Designing a nanobody against a DUF3768 protein

The target is a DUF3768 domain-containing protein from Pseudomonadota.

Target sequence: MTAARIAELNDAARTSFIGCRVVITKGIAAMDDLDGLYAKVRAFNDFTDRNDPYGEHDLGSVEHEGQTVFWKFDYYDADLLMHSPDASDLAVTCRVLTIMLAEEY

Starting nanobody, numbered sequentially along the chain: QVQLQESGGGLVQAGGSLRLSCAASGSVSHNAMYTWYRQAPGKQREWVATMFREDFTAYASSVEGRFTLSRDNAKNTVYLQMNSLKPEDTAVYYCNLRQGLNQYWGQGTQVTVSS

This is the structural model for those sequences.
């Protein structure tokens, strides 16, 4: 119920890059074809019960330029100070979509 | 808040296998990301492999095809199956867990591969 609502909001934000802040890491910024990478992240739909056991559609991976690229959502309060009190409620949540190389941290 | 315990290291003959474990206890989030690093004496720490979830993994080129990540979600444990081991795989292997803005490190487990 709440997970399905979170997945709906995450899917809408991932496919449009609207309703979230998109953050890319240094290794992603250095890639040759960022638009192609963004298209792959937006088109991702390979969720399964095993790789998405909570049903939130909150993370995944794509292959791009010979590298594995991870993407994930994090949910913050509106001021970006703390975790969101309710990830299913847009009024209290700032969604951050981070796109990163697997080896970056 | 989160504690990591590596295990499974040891001495093994070249060509052999070991399975490392990284067990996490405490408040592990749904999107925790597990990474193995290794550090040989006198060398910089190097990335080995990363696992977000079962299908979302990546490996350093030096280990791809020989090392395989898996996980047991009920135990909050990630495994690194290391096959076809070589002397250059000799290192202390560290597990790292990243969730939100926090990182956590294990104490490391020694892997020694004899020729």
């Amino acid at each position: 119920m709440t997970a399905a609502r979170i997945a709906e909001l995450n899917d809408a934000a991932r496919t449009s890059f609207i309703g979230c802040r998109v953050v890319i890491t240094k290794g992603i910024a250095a890639m040759d074809d960022l638009d192609g990478l963004y298209a792959k992240v937006r088109a991702f739909n390979d969720f399964t019960d095993r790789n998405d056991p909570y049903g939130e559609h909150d993370l995944g991976s794509v292959e791009h330029e010979g590298q594995t690229v991870f993407w994930k959502f994090d949910y913050y309060d509106a001021d970006l100070l703390m975790h969101s009190p309710d990830a299913s409620d847009l009024a209290v949540t700032c969604r951050v979509l981070t796109i990163m190389l697997a080896e970056e941290y | 808040q989160v504690q990591l315990q590596e295990s499974g290291g040891g001495l093994v003959q070249a060509g052999g296998s070991l399975r490392l474990s990284c067990a996490a206890s405490g408040s592990v989030s749904h999107n925790a990301m597990y990474t193995w690093y290794r550090q040989a004496p006198g060398k910089q720490r190097e990335w080995v492999a990363t696992m977000f979830r079962e299908d979302f993994t990546a490996y350093a080129s030096s280990v791809e095809g020989r090392f395989t990540l898996s996980r047991d979600n009920a135990k909050n444990t990630v495994y690194l199956q290391m096959n076809s081991l070589k002397p250059e795989d000799t290192a202390v292997y560290y597990c790292n867990l990243r969730q939100g803005l926090n990182q956590y490190w294990g104490q490391g487990t020694q892997v020694t591969v004899s020729s």

All structures, and whether each change helps or harms binding, come from computation and have not been checked by experiment.

The first variant swaps Asn31Thr in the binder's CDR1 and is a much poorer predicted binder than the starting design. Asn31 hydrogen bonds to target Asp74 and to the backbone of target Phe73. Threonine is shorter and branched, so it may not reach the same partners, but the new complex is too uncertain to show this. The starting design remains the current lead.

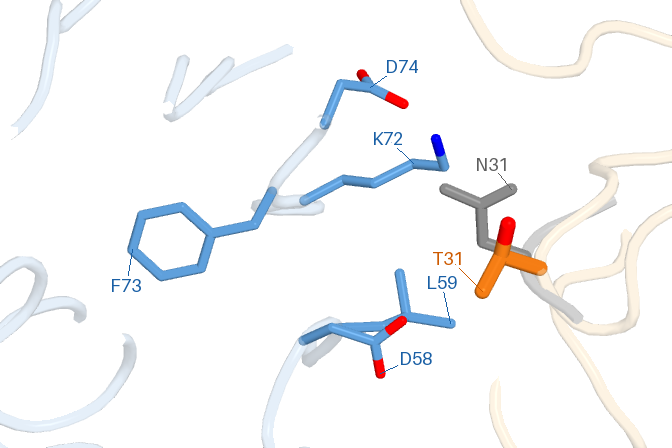
Asn31Thr, with the old side chain in gray, the new one in orange, and target residues including Phe73 and Asp74 in blue. Each close-up shows one of several predicted models, with close polar atoms joined by dashes; the text goes by what most predictions agree on, which may be fewer bonds.

With Thr57Ser in CDR2, predicted affinity is lower. Thr57 only grazes target Thr68 and Phe70, and the variant cannot be placed reliably on the target, so the contacts do not explain why losing a methyl group matters.

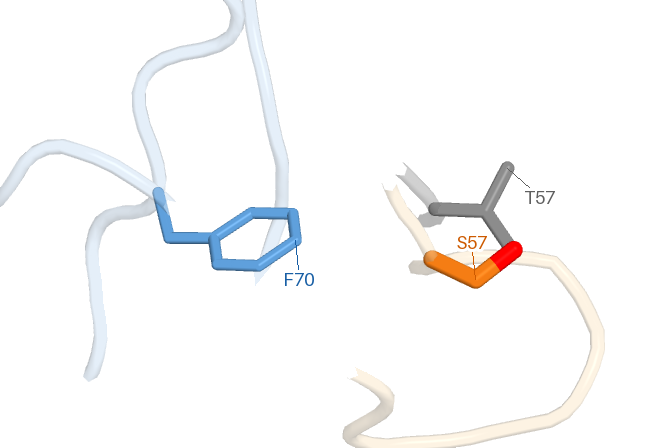
Thr57Ser beside target Phe70.

Combining His30Arg and Asn31Ser in CDR1 with Phe56Leu in CDR2 gives a poorer predicted binder. In the current lead, His30 rests against target Tyr54, Asn31 makes its hydrogen bonds, and Phe56 spreads across target Phe44, Asn51, Leu59, Gly60 and Ser61. Serine has less reach than asparagine, and leucine covers less surface than an aromatic ring. No trustworthy model of the complex emerges, and the loss cannot be assigned to any one swap.

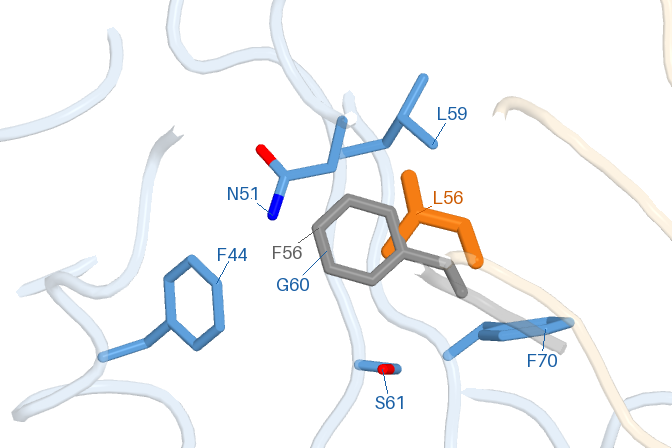
Phe56Leu among target Phe44, Asn51, Leu59, Gly60 and Ser61.

His30Ile, alone in CDR1, makes predicted affinity much lower. Histidine offers target Tyr54 a flat, polar ring, whereas isoleucine is branched and purely hydrocarbon. Shape or polarity may therefore matter here, although the variant's position on the target is unresolved.

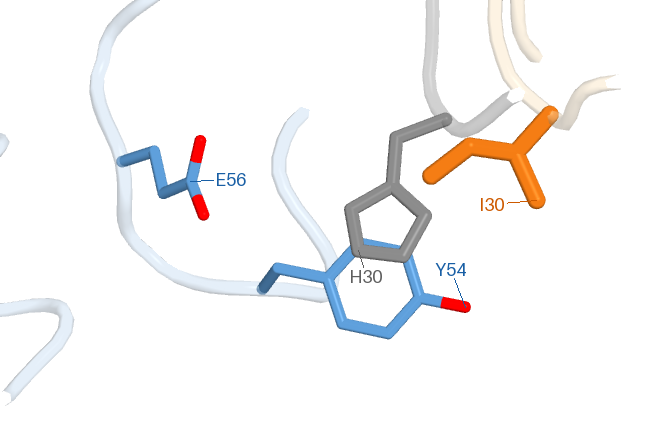
His30Ile near target Tyr54 and Glu56.

The CDR2 swap Thr50Gln yields a much poorer predicted binder. Thr50 fits against target Phe70 and Ala102 and hydrogen bonds to the Ala102 backbone. Glutamine can also form hydrogen bonds, but it is probably too long for such close quarters. There is no dependable structure in which to check that idea.

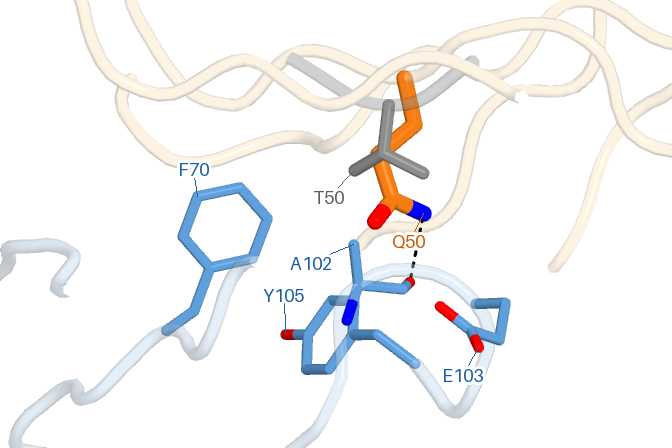
Thr50Gln with target Phe70, Ala102, Glu103 and Tyr105.

The CDR3 swap Gly100Met yields a better predicted binder. Glycine has no side chain and makes no lasting contact, while methionine reaches target Asp74, Tyr76 and His83. Its neighbor on the binder, Leu101, also comes to lie against Tyr76. A flexible, nonpolar side chain seems well suited to covering these previously unused target rings. This variant becomes the current lead.

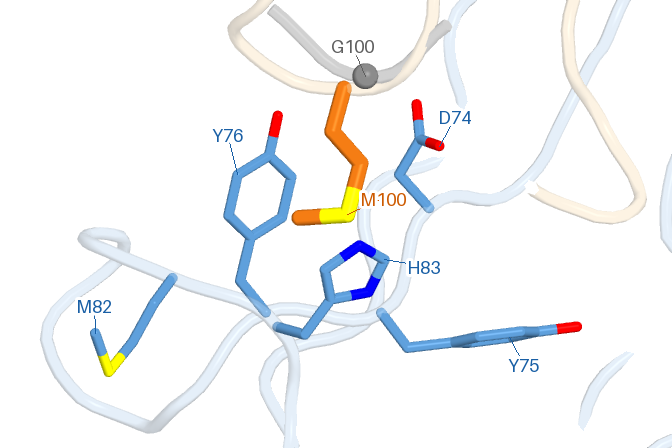
Gly100Met with target Asp74, Tyr76, Met82 and His83.

Next door in CDR3, Leu101Phe makes predicted affinity higher. Leucine touches only target Tyr76, but phenylalanine keeps that contact and extends to target Leu81, Met82 and His83. The broader ring probably buries more of this largely hydrophobic patch. The current lead now carries Gly100Met and Leu101Phe.

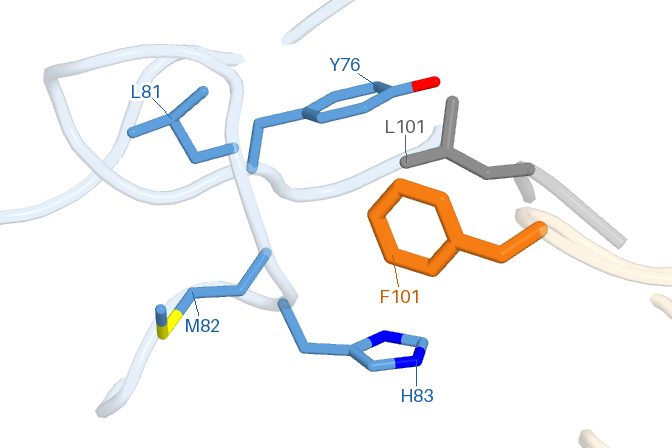
Leu101Phe with target Tyr76, Leu81, Met82 and His83.

Arg53Tyr in CDR2 produces a much poorer predicted binder than the current lead. Arg53 forms salt bridges with target Asp52 and Asp58 and leans on Leu59. Tyrosine keeps the Leu59 contact, hydrogen bonds to Asp58 and adds packing with target Asn51, Pro53 and Tyr54, but it has no charge for salt bridges. Elsewhere, binder Asn31 loses its hydrogen bond to target Asp74, and binder Thr50 leaves target Phe70. In this setting the new packing apparently fails to repay those losses.

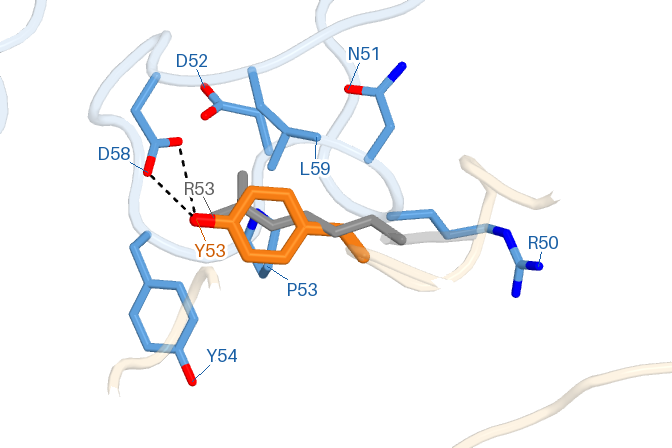
Arg53Tyr among target Asp52, Pro53, Tyr54, Asp58 and Leu59.

When Asn31Thr is made on the current lead, predicted affinity is much lower. Threonine still hydrogen bonds to target Asp74 and touches target Asp58 and Lys72, but the bond to the Phe73 backbone is gone. In CDR2, Thr50 and Phe56 also lose contact with target Phe70 and Phe44, respectively. Asparagine's geometry appears to matter in a way that a hydroxyl group cannot copy.

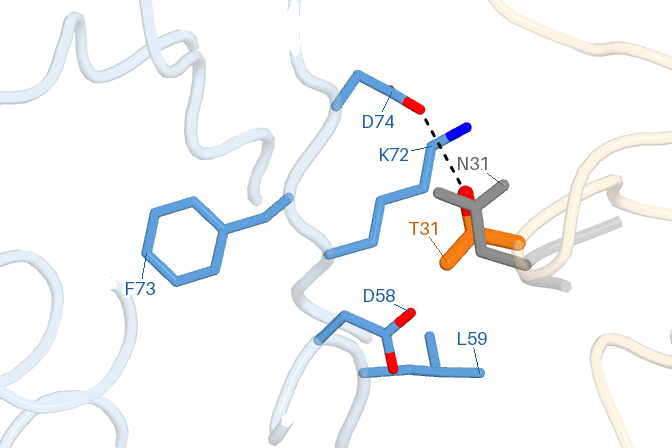
Asn31Thr with target Asp58, Lys72, Phe73 and Asp74.

A variant joining Asn31Thr with Glu54Asn in CDR2 and Gln103Gly in CDR3 is a much poorer predicted binder. Besides replacing Asn31, it removes the charge that Glu54 uses in a salt bridge with target Arg50. Gln103 has no stable contact to lose. The new interface cannot be modelled with confidence. Asn31Thr does comparable harm alone, so this result says little about the other swaps.

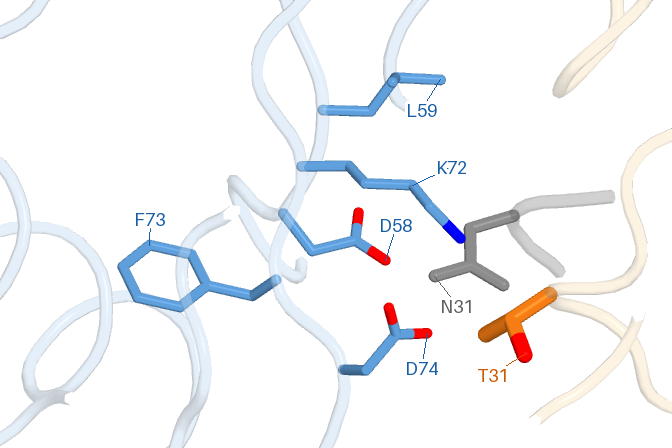
Asn31Thr near target Lys72, Phe73 and Asp74.

Glu54Asn by itself leaves predicted affinity lower. Asparagine still touches target Arg50, but being neutral it cannot keep the salt bridge. Binder Asp55 pairs with Arg50 instead and gives up its hydrogen bond to target Asn51, an exchange that seems not to make up the difference.

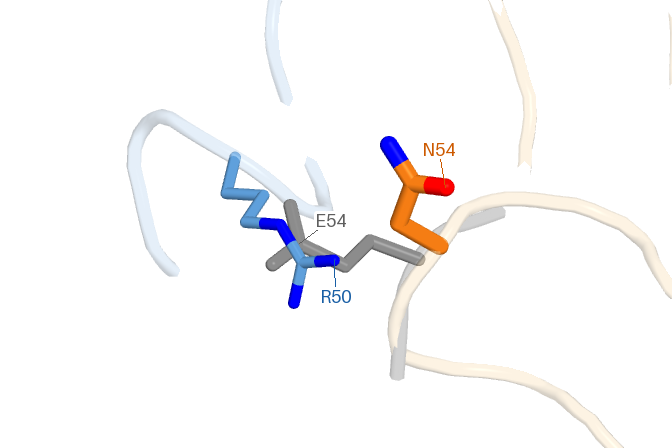
Glu54Asn beside target Arg50.

Together, Phe52Ile and Phe56Leu in CDR2 and Arg98Lys in CDR3 make a much poorer predicted binder. Ile52 holds target Leu59 and Phe70 but no longer reaches target Lys72 or Met100, and Leu56 loses target Phe44 and Ser61. Lys98 lies against target Tyr105 as arginine does. The salt bridges from binder Arg53 to target Asp52 and from binder Glu54 to target Arg50 also disappear. Reduced coverage by the smaller hydrophobic side chains is a plausible cause, though no swap is isolated.

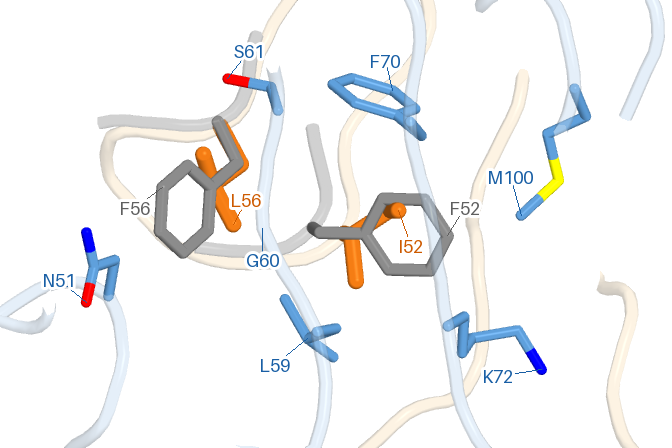
Phe52Ile and Phe56Leu with target Leu59, Ser61, Phe70, Lys72 and Met100.

With Asp55Arg in CDR2 and Arg98Ser and Phe101Trp in CDR3, predicted affinity is much lower. Arg55 touches target Asn51 without aspartate's hydrogen bond, and Ser98 falls short of target Tyr105. Trp101 keeps target Tyr76 and finds Leu80, but loses Leu81, Met82 and His83, so a larger ring need not cover a patch better. Each swap gives something up, and any of them could contribute.

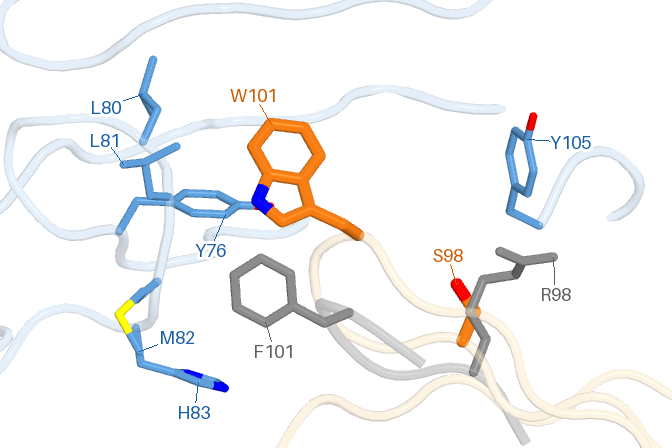
Phe101Trp and Arg98Ser with target Tyr76, Leu80, Met82, His83 and Tyr105.

His30Phe in CDR1 results in a much poorer predicted binder. Phenylalanine could in principle meet target Tyr54 as histidine does, yet no reliable bound arrangement is found. Since isoleucine also fares badly, histidine's polarity may count for more than its flatness, perhaps because target Glu56 is nearby.

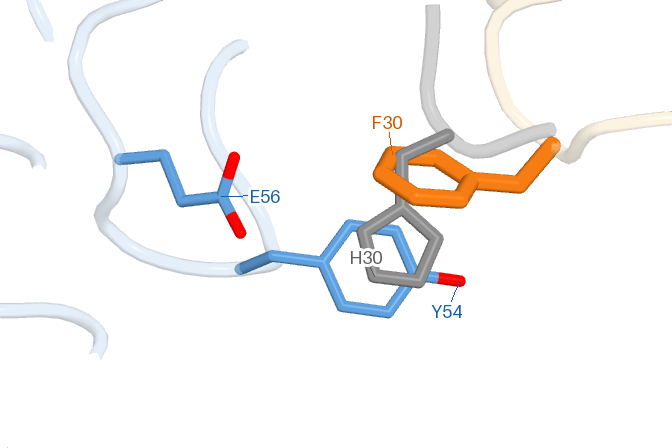
His30Phe near target Tyr54 and Glu56.

For Phe52Tyr and Arg53Met in CDR2 plus Phe101Tyr in CDR3, predicted affinity is much lower. Tyr52 loses contact with target Met100. Met53 lies along target Asn51, Pro53, Tyr54 and Leu59 but offers the nearby aspartates no polar partner. Tyr101 stays on target Tyr76, adding a backbone hydrogen bond, while leaving Leu81, Met82 and His83. Binder Asn31 also switches its hydrogen bond from target Asp74 to Asp58. Hydroxyls added at hydrophobic sites and the lost charge are both possible causes.

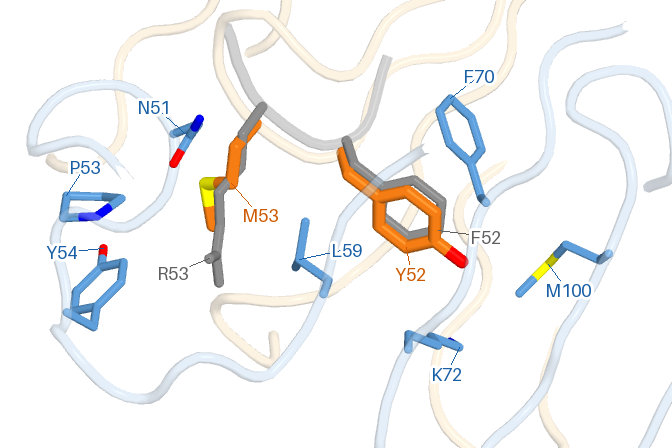
Arg53Met and Phe52Tyr with target Pro53, Tyr54, Leu59, Phe70 and Met100.

Arg53Tyr, Glu54Asn and Ala58Ser, all in CDR2, together give a better predicted binder. The nanobody shifts on the target. Tyr53 replaces the arginine salt bridges with a hydrogen bond to target Asp58 and packing against target Tyr54, Asp58 and Leu59. Asn54 leaves target Arg50 for Pro53 and Tyr54, and Ser58 keeps alanine's contact with target Phe70 but not Thr68.

CDR1 resettles too. Ser29 gains a hydrogen bond to target His83, and Met33 trades target Tyr105 for target Lys72 and Met100. His30 leaves target Tyr54, and Asn31 loses its bond to the target Phe73 backbone. Arg53Tyr and Glu54Asn each lower predicted affinity alone, so the gain probably depends on the combination and its new seating, although Ala58Ser is not tested separately. All three swaps join the current lead.

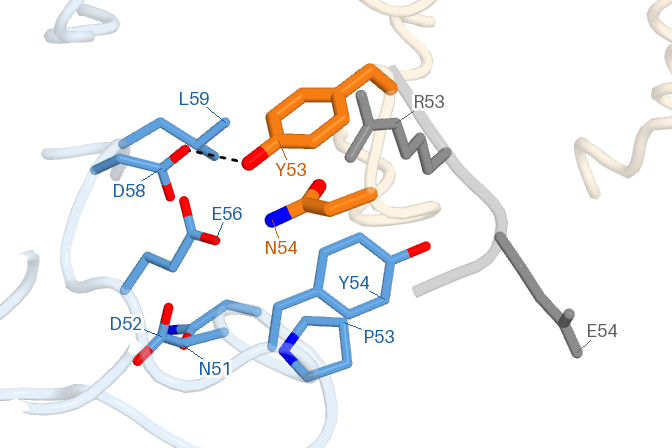
Arg53Tyr and Glu54Asn, with the old binder laid onto the new pose, near target Pro53, Tyr54, Asp58 and Leu59.

Adding Val28Ile, His30Arg and Asn31Thr in CDR1 makes predicted affinity lower. Position 28 has no steady contact with either side chain. His30 only brushes target His83 in the current lead, and Arg30 gains a salt bridge with target Glu56. Thr31, however, loses the hydrogen bond to target Asp74 and scarcely meets the target. That loss may outweigh the new salt bridge, in keeping with the earlier Asn31Thr variants, but the effects are not separated here. The current lead stands.

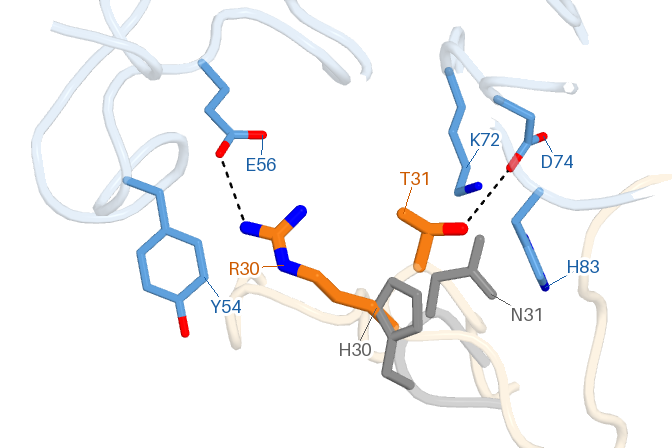
Asn31Thr and His30Arg with target Glu56, Lys72, Asp74 and His83.

The best design overall carries Arg53Tyr, Glu54Asn, Ala58Ser, Gly100Met and Leu101Phe. It is a much better predicted binder than the starting nanobody, and its interface is modelled with confidence.

Final sequence: QVQLQESGGGLVQAGGSLRLSCAASGSVSHNAMYTWYRQAPGKQREWVATMFYNDFTSYASSVEGRFTLSRDNAKNTVYLQMNSLKPEDTAVYYCNLRQMFNQYWGQGTQVTVSS

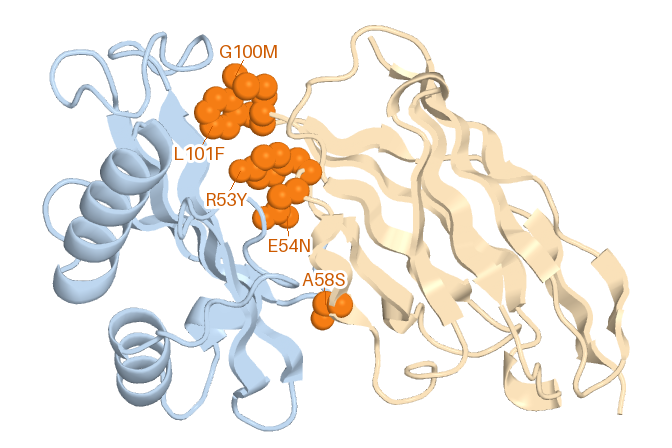
The whole final complex, with the target in pale blue, the binder in pale orange and the side chains that differ from the start as orange spheres.

Against this target, the predictions favor a binder that covers the strand surface around target Leu59 and Phe70 with aromatic rings at binder positions 52 and 56, supported by a compact threonine at 50. They also favor hydrophobic CDR3 side chains, methionine at 100 and phenylalanine at 101, on the patch around target Tyr76, Met82 and His83. These are the gains that can be traced to single swaps. In the final model, framework residues Tyr37, Arg45, Trp47 and Trp105 hold the target's C-terminal stretch from Ala102 to Tyr105, though no variant tests them.

Among polar positions, the predictions favor asparagine at binder position 31, hydrogen bonded to target Asp74. Binder positions 53 and 54 are best treated as a unit: either arginine and glutamate matched to opposite target charges or, better still, tyrosine and asparagine accompanied by serine at 58. The predictions argue against hydrophobic replacements for His30, threonine at 31, glutamine at 50, serine at 57, and making Arg53Tyr or Glu54Asn alone. With less certainty, because the swaps come in groups, they also disfavor smaller side chains at 52 and 56 and larger or more polar rings at 101.